# Shaping a helical minibinder against ribosomal protein uS8

The surface this minibinder covers on small ribosomal subunit protein uS8 is a patchwork of helices, strands and loops, with prolines and phenylalanines lying among lysines and polar side chains. Every structure and binding effect here is a model's prediction, and experiments might show something different.

Target sequence: MNLSDPVANMLTSIRNANMRGYKTVIFPYSVFKWQICKKLVGNNFLSQCWYDDKNRNIKVDIKYANQNSRIHQIKKISKPSQHIHWQVAELKKNCRGRGFYFISTPFGLLTHREALAKNQGGKIIFFIS

Starting binder: GGGPEEEEEADNREYAEFARDYLARSAKLDLSKYSPENRRIIEAVRAEYRAFLAEYERRRAAQ

A model of the two together, with the target as the first chain:
Amino acid sequence: MNLSDPVANMLTSIRNANMRGYKTVIFPYSVFKWQICKKLVGNNFLSQCWYDDKNRNIKVDIKYANQNSRIHQIKKISKPSQHIHWQVAELKKNCRGRGFYFISTPFGLLTHREALAKNQGGKIIFFIS
Amino acid sequence: GGGPEEEEEADNREYAEFARDYLARSAKLDLSKYSPENRRIIEAVRAEYRAFLAEYERRRAAQ
């Protein structure tokens, strides 16, 4: 097993907290995790995120409406040993459902909708619905 | 064993490889095909990855 899959640990923590109805999740800081958390806030899956510099932790709040979160599924797609890249045609073909794919593009980390609007493919990082 | 410091180092190592890949792939772009605003965004993203790598490599060299 490859131990360098930093996002998978964070995504698992968020998924577990969501299943239990917890509001706040705390996990160790990294730059990659922080960038993903900011994108999740910007797309209304998390209500907010903070960097706790003293403890080097990220704290996030899961967004709930009427006691239900927006998160139904969260899954890492690319792994350190398996890089998945989709061009625009593949994005159109594969991203038809309700979820959001987050994709590394020349413009940074984008949702598949944002990537399609810029006519860009990229490396598929994770899926959330 | 994987304490918080060890987990952060593993995250940084993976992100460094991700950053190197991004910089290599984005260096091949024909920026003349992008609007001035889109070129600015791409260069800003590249600058962020370069800054991360510079700091990452500095810390590794100091060990």

The binder's first helix runs from target P6 and K33 toward target P106, while its connecting loop and second helix gather around target F107. Each variant is made from the working design, the best so far, and compared with it. Residues belong to the binder unless marked as the target's.

## Along the first helix

Binder N12 only grazes target V31. What happens to affinity when N12D is introduced?

Result: Predicted affinity rises sharply, and N12D enters the working design. D12 merely brushes target S30 and V31, but D11 gains a hydrogen bond to the backbone of target V7, and E8 and A10 gain packing, although Y15 loses its bond to target Q35. The benefit may come from a subtly reseated helix.

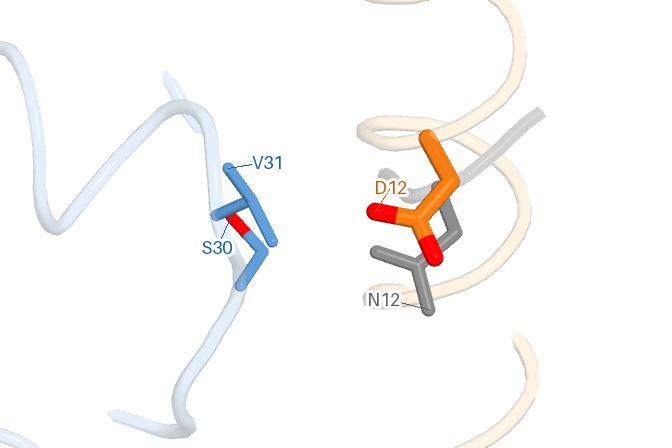
N12D beside target S30 and V31, with the old side chain gray, the new one orange and target residues blue. Only one of the repeated predictions is pictured each time, with dashes for its possible hydrogen bonds; the text goes by what most predictions agree on, which may be fewer bonds.

G1 skims target L3. D11 rests against target P6 and S30, hydrogen-bonds to target S30 and the V7 backbone, and forms a salt bridge with target K33. What is your call on G1T/D11Y: keep, cut, or indifferent?

Result: Cut; predicted binding worsens greatly, and the binder cannot be placed reliably. Tyrosine cannot supply aspartate's salt bridge, a plausible cause, though G1T may contribute.

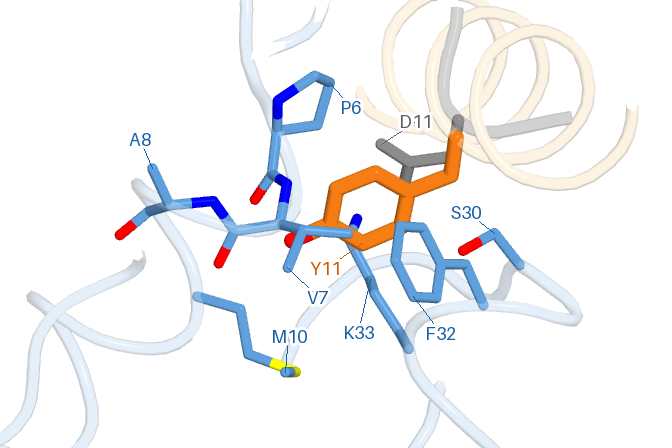
D11Y overlaid on the working design's pose, near target P6, V7, S30 and K33.

E17 lightly touches target P80 and H83, while F18 nestles among target F32, H83, K123 and I125. True or false: E17P/F18Y would cost the binder some binding?

Result: True, much of the predicted binding is lost, and no dependable complex emerges. Proline may disrupt the helix, or the added hydroxyl may suit this largely nonpolar contact poorly.

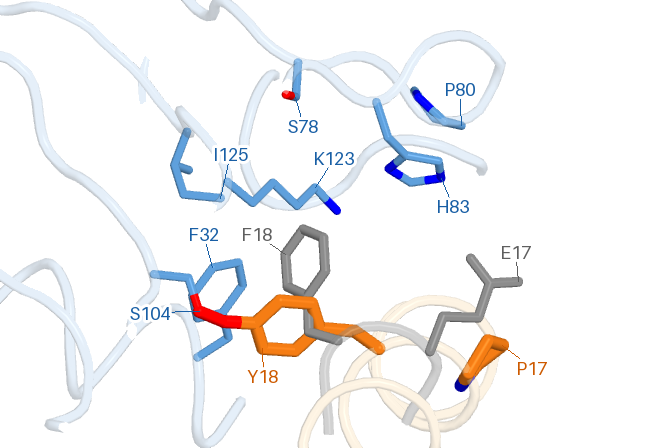
E17P and F18Y with target F32, P80, H83, K123 and I125.

E7 leans on target P6, and D21 has no lasting target contact. Should E7R/D21Y be avoided?

Result: Yes, modelled binding drops steeply, leaving the binder's position uncertain. Reversing a charge near target K33 could be unfavorable, but the two mutations are not separated.

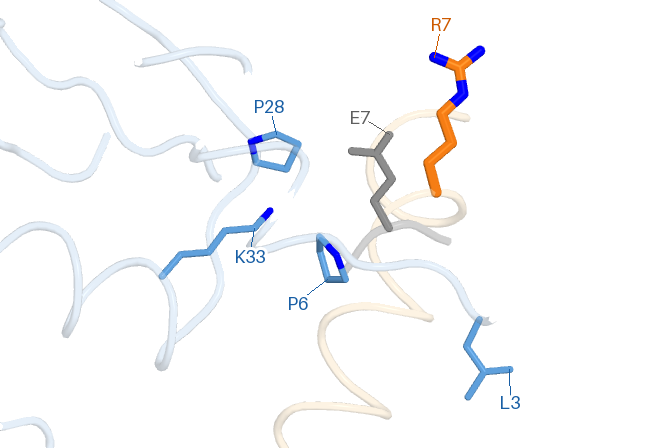
E7R with target L3, P6, P28 and K33.

D11 pairs with target K33, and L29, in the loop, lies against target P106. Compare D11S/L29N with the working design: which binds more tightly?

Result: The working design, by a wide predicted margin. The variant has no trustworthy placement, perhaps because it gives up both a charge pair and a hydrophobic contact.

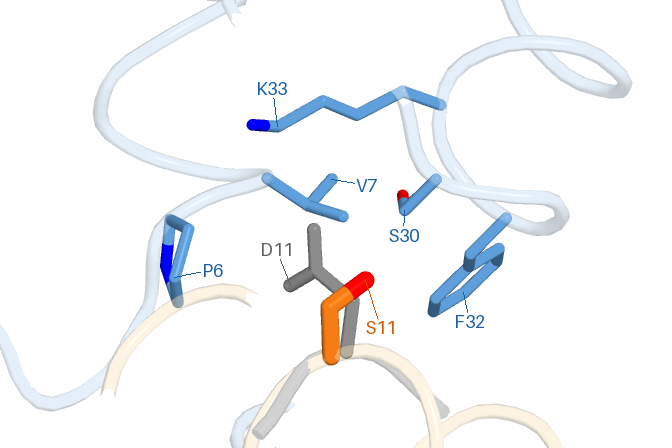
D11S superimposed on the working design's pose, beside target P6, S30 and K33.

## Toward the binder's two ends

G2 makes no steady contact with the target. What does G2P do to affinity?

Result: Predicted affinity falls a long way. Yet P2 now rests on target L3, and N38 gains a hydrogen bond to target K118. These contacts do not explain the loss.

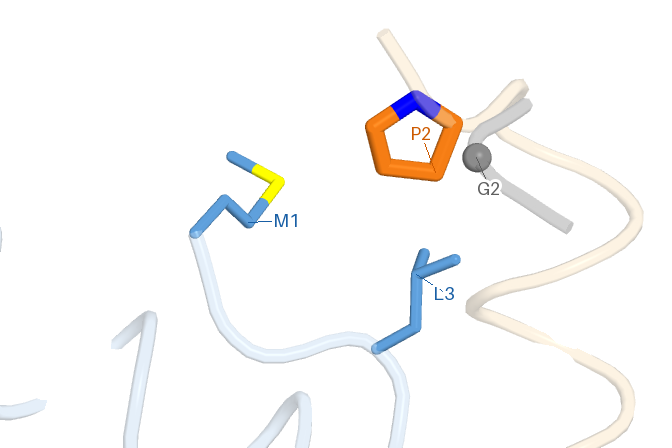
G2P beside target M1 and L3.

F52, on the second helix, presses against target V31. Is F52Y one to keep, cut, or regard with indifference?

Result: Cut; computed binding is far worse, with no convincing bound arrangement. The only addition is a hydroxyl, which suggests that this nonpolar contact tolerates extra polarity or length badly.

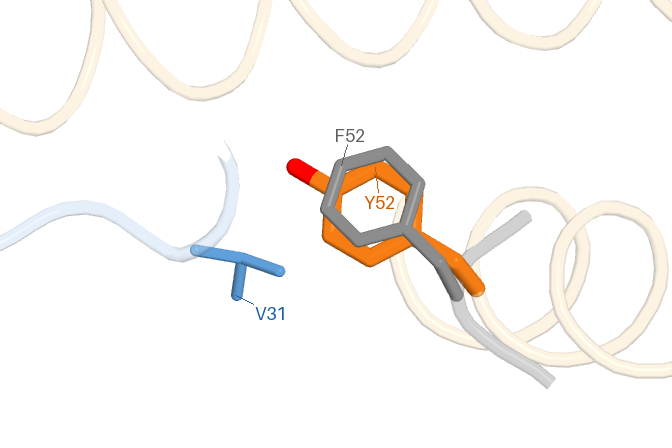
F52Y next to target V31.

## Across both helices and the loop

D11 bonds to target S30 and K33, and D12 grazes target S30 and V31. Y34 lies on target F107 and hydrogen-bonds to target Q120, while V45 meets target G108. True or false: D11I/D12N/Y34F/V45T would sacrifice binding?

Result: True, the predicted loss is large, and the complex is too uncertain to read. Undoing the helpful N12D and removing D11's polar bonds are both reasonable suspects.

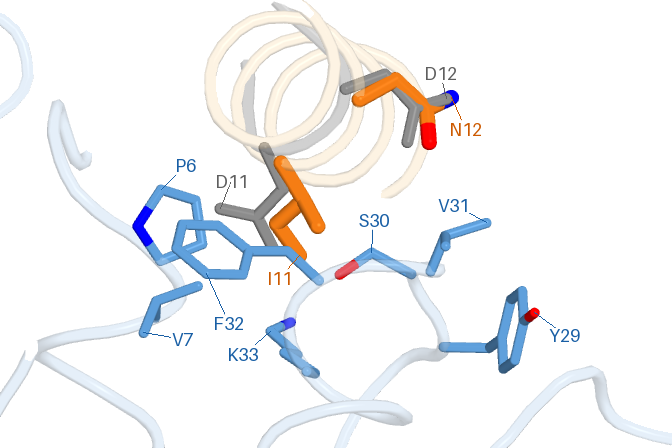
D11I and D12N laid onto the working design's pose, with target S30, V31 and K33.

D11 holds its salt bridge to target K33, while Y22 covers target T105 and P106 and hydrogen-bonds to the latter's backbone. Should we steer clear of D11Y/Y22H?

Result: Yes, expected binding drops heavily, and no reliable placement is found. Both variants carrying D11Y fare badly, which casts suspicion on it without isolating it.

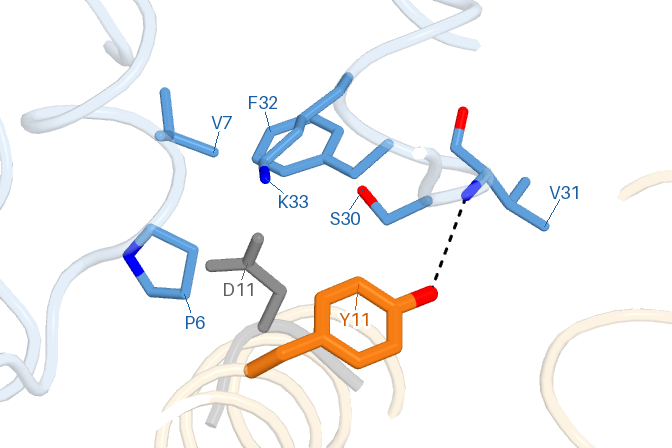
D11Y among target P6, S30, F32 and K33.

E7 contacts target P6, and F18 sits against target F32, H83, K123 and I125. Which binds more tightly, E7M/F18W or the working design?

Result: The working design is predicted to bind far better, and the variant's contacts remain unresolved. Tryptophan may be too bulky here, or losing E7's charge may matter.

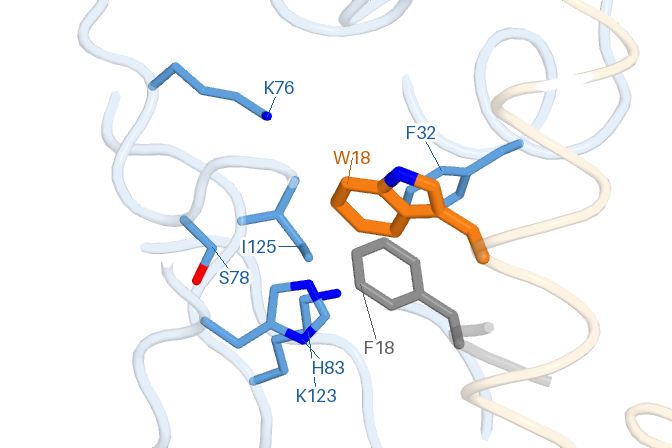
F18W with target F32, H83, K123 and I125.

F18 occupies that same patch around target F32, and Y34 engages target F107 and Q120. How does affinity respond to F18L/Y34N?

Result: Modelled affinity falls sharply, with no clear docking position. Leucine may fit the patch poorly, or the small, polar asparagine may leave target F107 less covered.

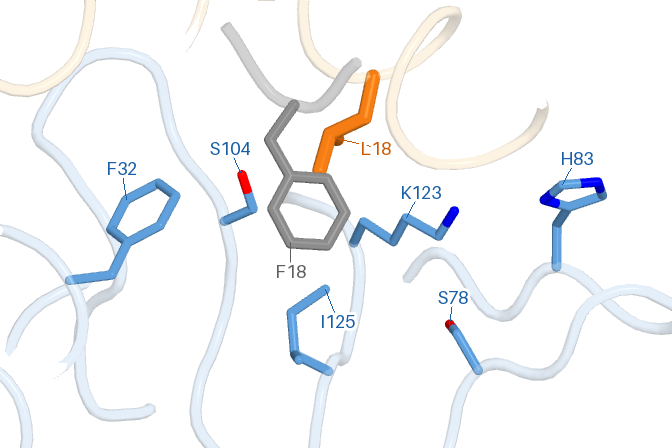
F18L facing target F32, S104, K123 and I125.

G2 has no stable partner. E14 touches target F32 and P80 and pairs with target K76, but lies near the like-charged target D5. Y22 contacts target T105 and P106, and I41 meets target F107. Your call on G2P/E14Q/Y22T/I41E: keep, cut, or indifferent?

Result: Keep; predicted binding improves, and all four mutations join the working design. Q14 hydrogen-bonds to target D5 and the V7 backbone, and T22 to target S104. E41 stays against target F107 and adds a salt bridge to target K118, while P2 touches target M1 and L3.

Relieved repulsion and the new charge pair may help, though no single mutation can claim the gain. G2P is harmful alone, so its companions apparently offset or alter its effect.

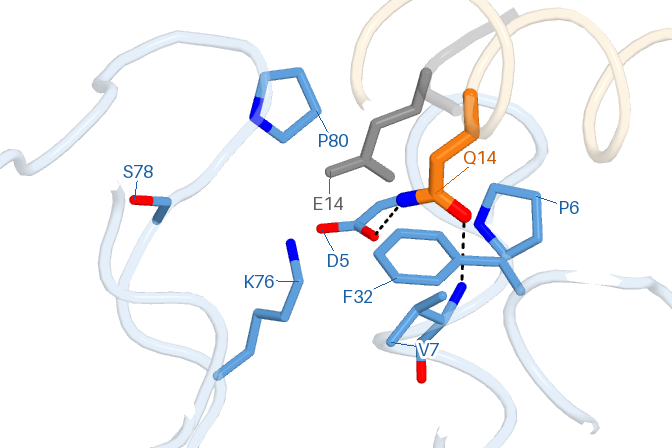
E14Q with target D5, V7, F32 and K76.

D11 still pairs with target K33, E17 has no steady contact, L29 rests on target P106, and Y49 skims target G108. True or false: D11P/E17K/L29Q/Y49F would weaken binding?

Result: True, computed binding is much weaker, and the binder's placement is doubtful. Proline removes the carboxylate and probably distorts the helix, though the other mutations could add to the damage.

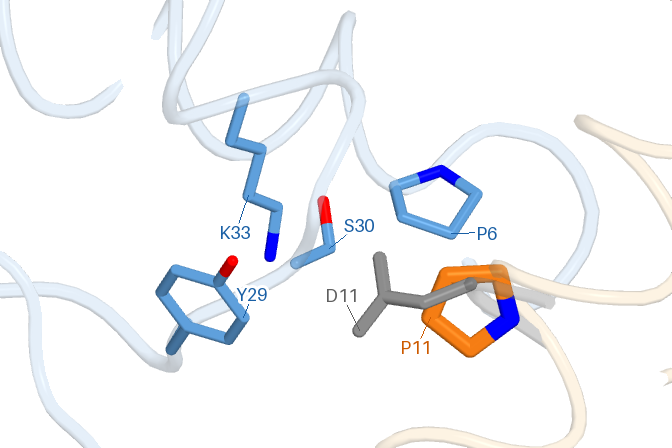
D11P overlaid on the working design's pose, near target P6, Y29, S30 and K33.

F18 now contacts target F32, S104 and I125, and Y34 still lies on target F107 while bonding to target Q120. Should F18I/Y34F be avoided?

Result: No, it boosts predicted binding, and both mutations are carried forward. I18 fits against target F32, K123 and I125. F34 keeps the contact with target F107 without the hydrogen bond, which therefore seems dispensable. Isoleucine's shape may suit the patch, but every substitution at position 18 comes with another mutation, so we cannot rank them individually.

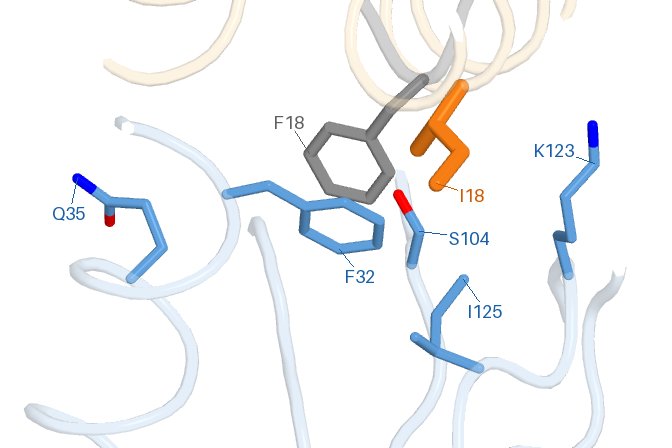
F18I amid target F32, S104, K123 and I125.

## Around target K33 and the rim

D11 touches target P6 and bonds to target V7, S30 and K33, yet sits near the negative charge of target D5. Between D11I alone and the working design, which binds more tightly?

Result: The working design, and the predicted gap is large. I11 packs against target P6, S30, F32 and K33, but the salt bridge and hydrogen bonds disappear, and Q14 loses its contacts with target F32 and K76. Hydrophobic packing apparently cannot replace this polar network.

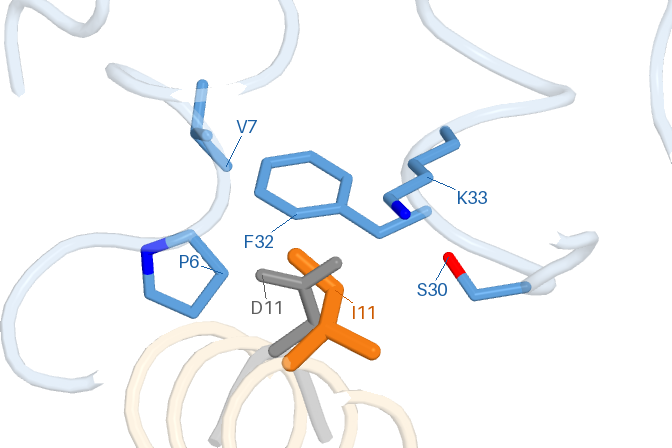
D11I with target P6, V7, S30, F32 and K33.

P4 brushes target P28, and A10 rests on target P6. R25 hydrogen-bonds to target H85, while N38 touches target F107 and bonds to target K118. What happens to affinity with P4K/A10L/R25E/N38H?

Result: Predicted affinity holds about steady, so the working design stays. K4 hydrogen-bonds to target N57 and the N55 backbone, L10 reaches target S4, and H38 preserves its predecessor's contacts, but E25 loses the bond to target H85. Gains and losses may cancel.

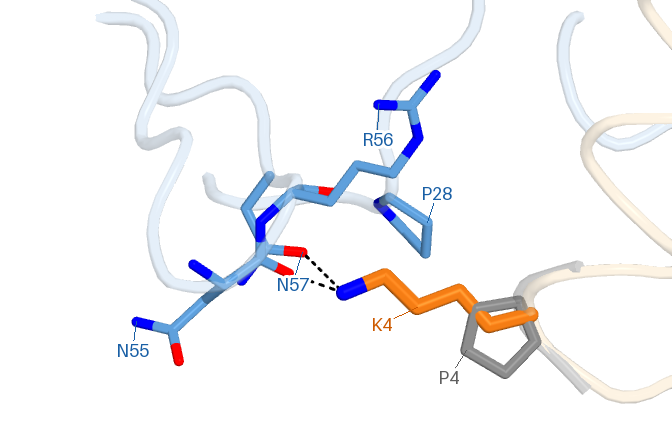
P4K beside target P28, N55, R56 and N57.

## The whole interface

The best design overall carries G2P/N12D/E14Q/F18I/Y22T/Y34F/I41E. It is predicted to bind far better than the starting binder, with a confidently modelled interface.

Final binder: GPGPEEEEEADDRQYAEIARDTLARSAKLDLSKFSPENRREIEAVRAEYRAFLAEYERRRAAQ

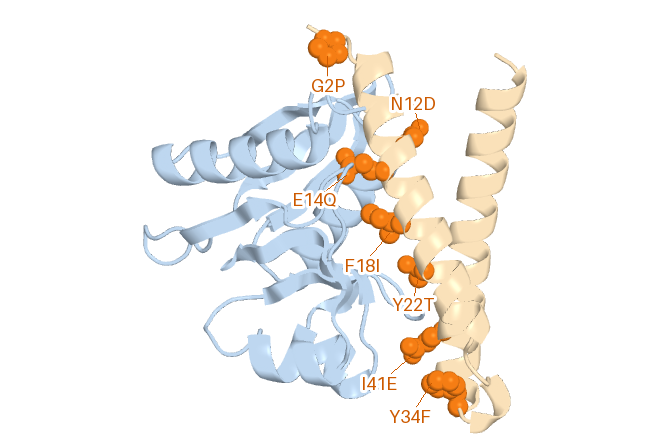
The final complex, with the target pale blue, the binder pale orange and side chains that differ from the start as orange spheres.

What does uS8 want from a binder? Most clearly, the predictions favor aspartate at position 11, bonding to target V7, S30 and K33, aspartate over asparagine at 12, and phenylalanine over tyrosine at 52, against target V31.

With less certainty, since these mutations arrive in groups, they favor a neutral hydrogen-bonding side chain at 14 near target D5, isoleucine at 18 against target F32 and I125, and threonine at 22 beside target S104. Around target P106 and F107, the favored design places nonpolar L29, F34, I42 and V45, with N38 and E41 reaching target K118.

The predictions argue against replacing D11, adding a hydroxyl at 52 or introducing G2P alone, and more tentatively against prolines in the middle of the first helix, larger aromatics at 18 and polar replacements for L29.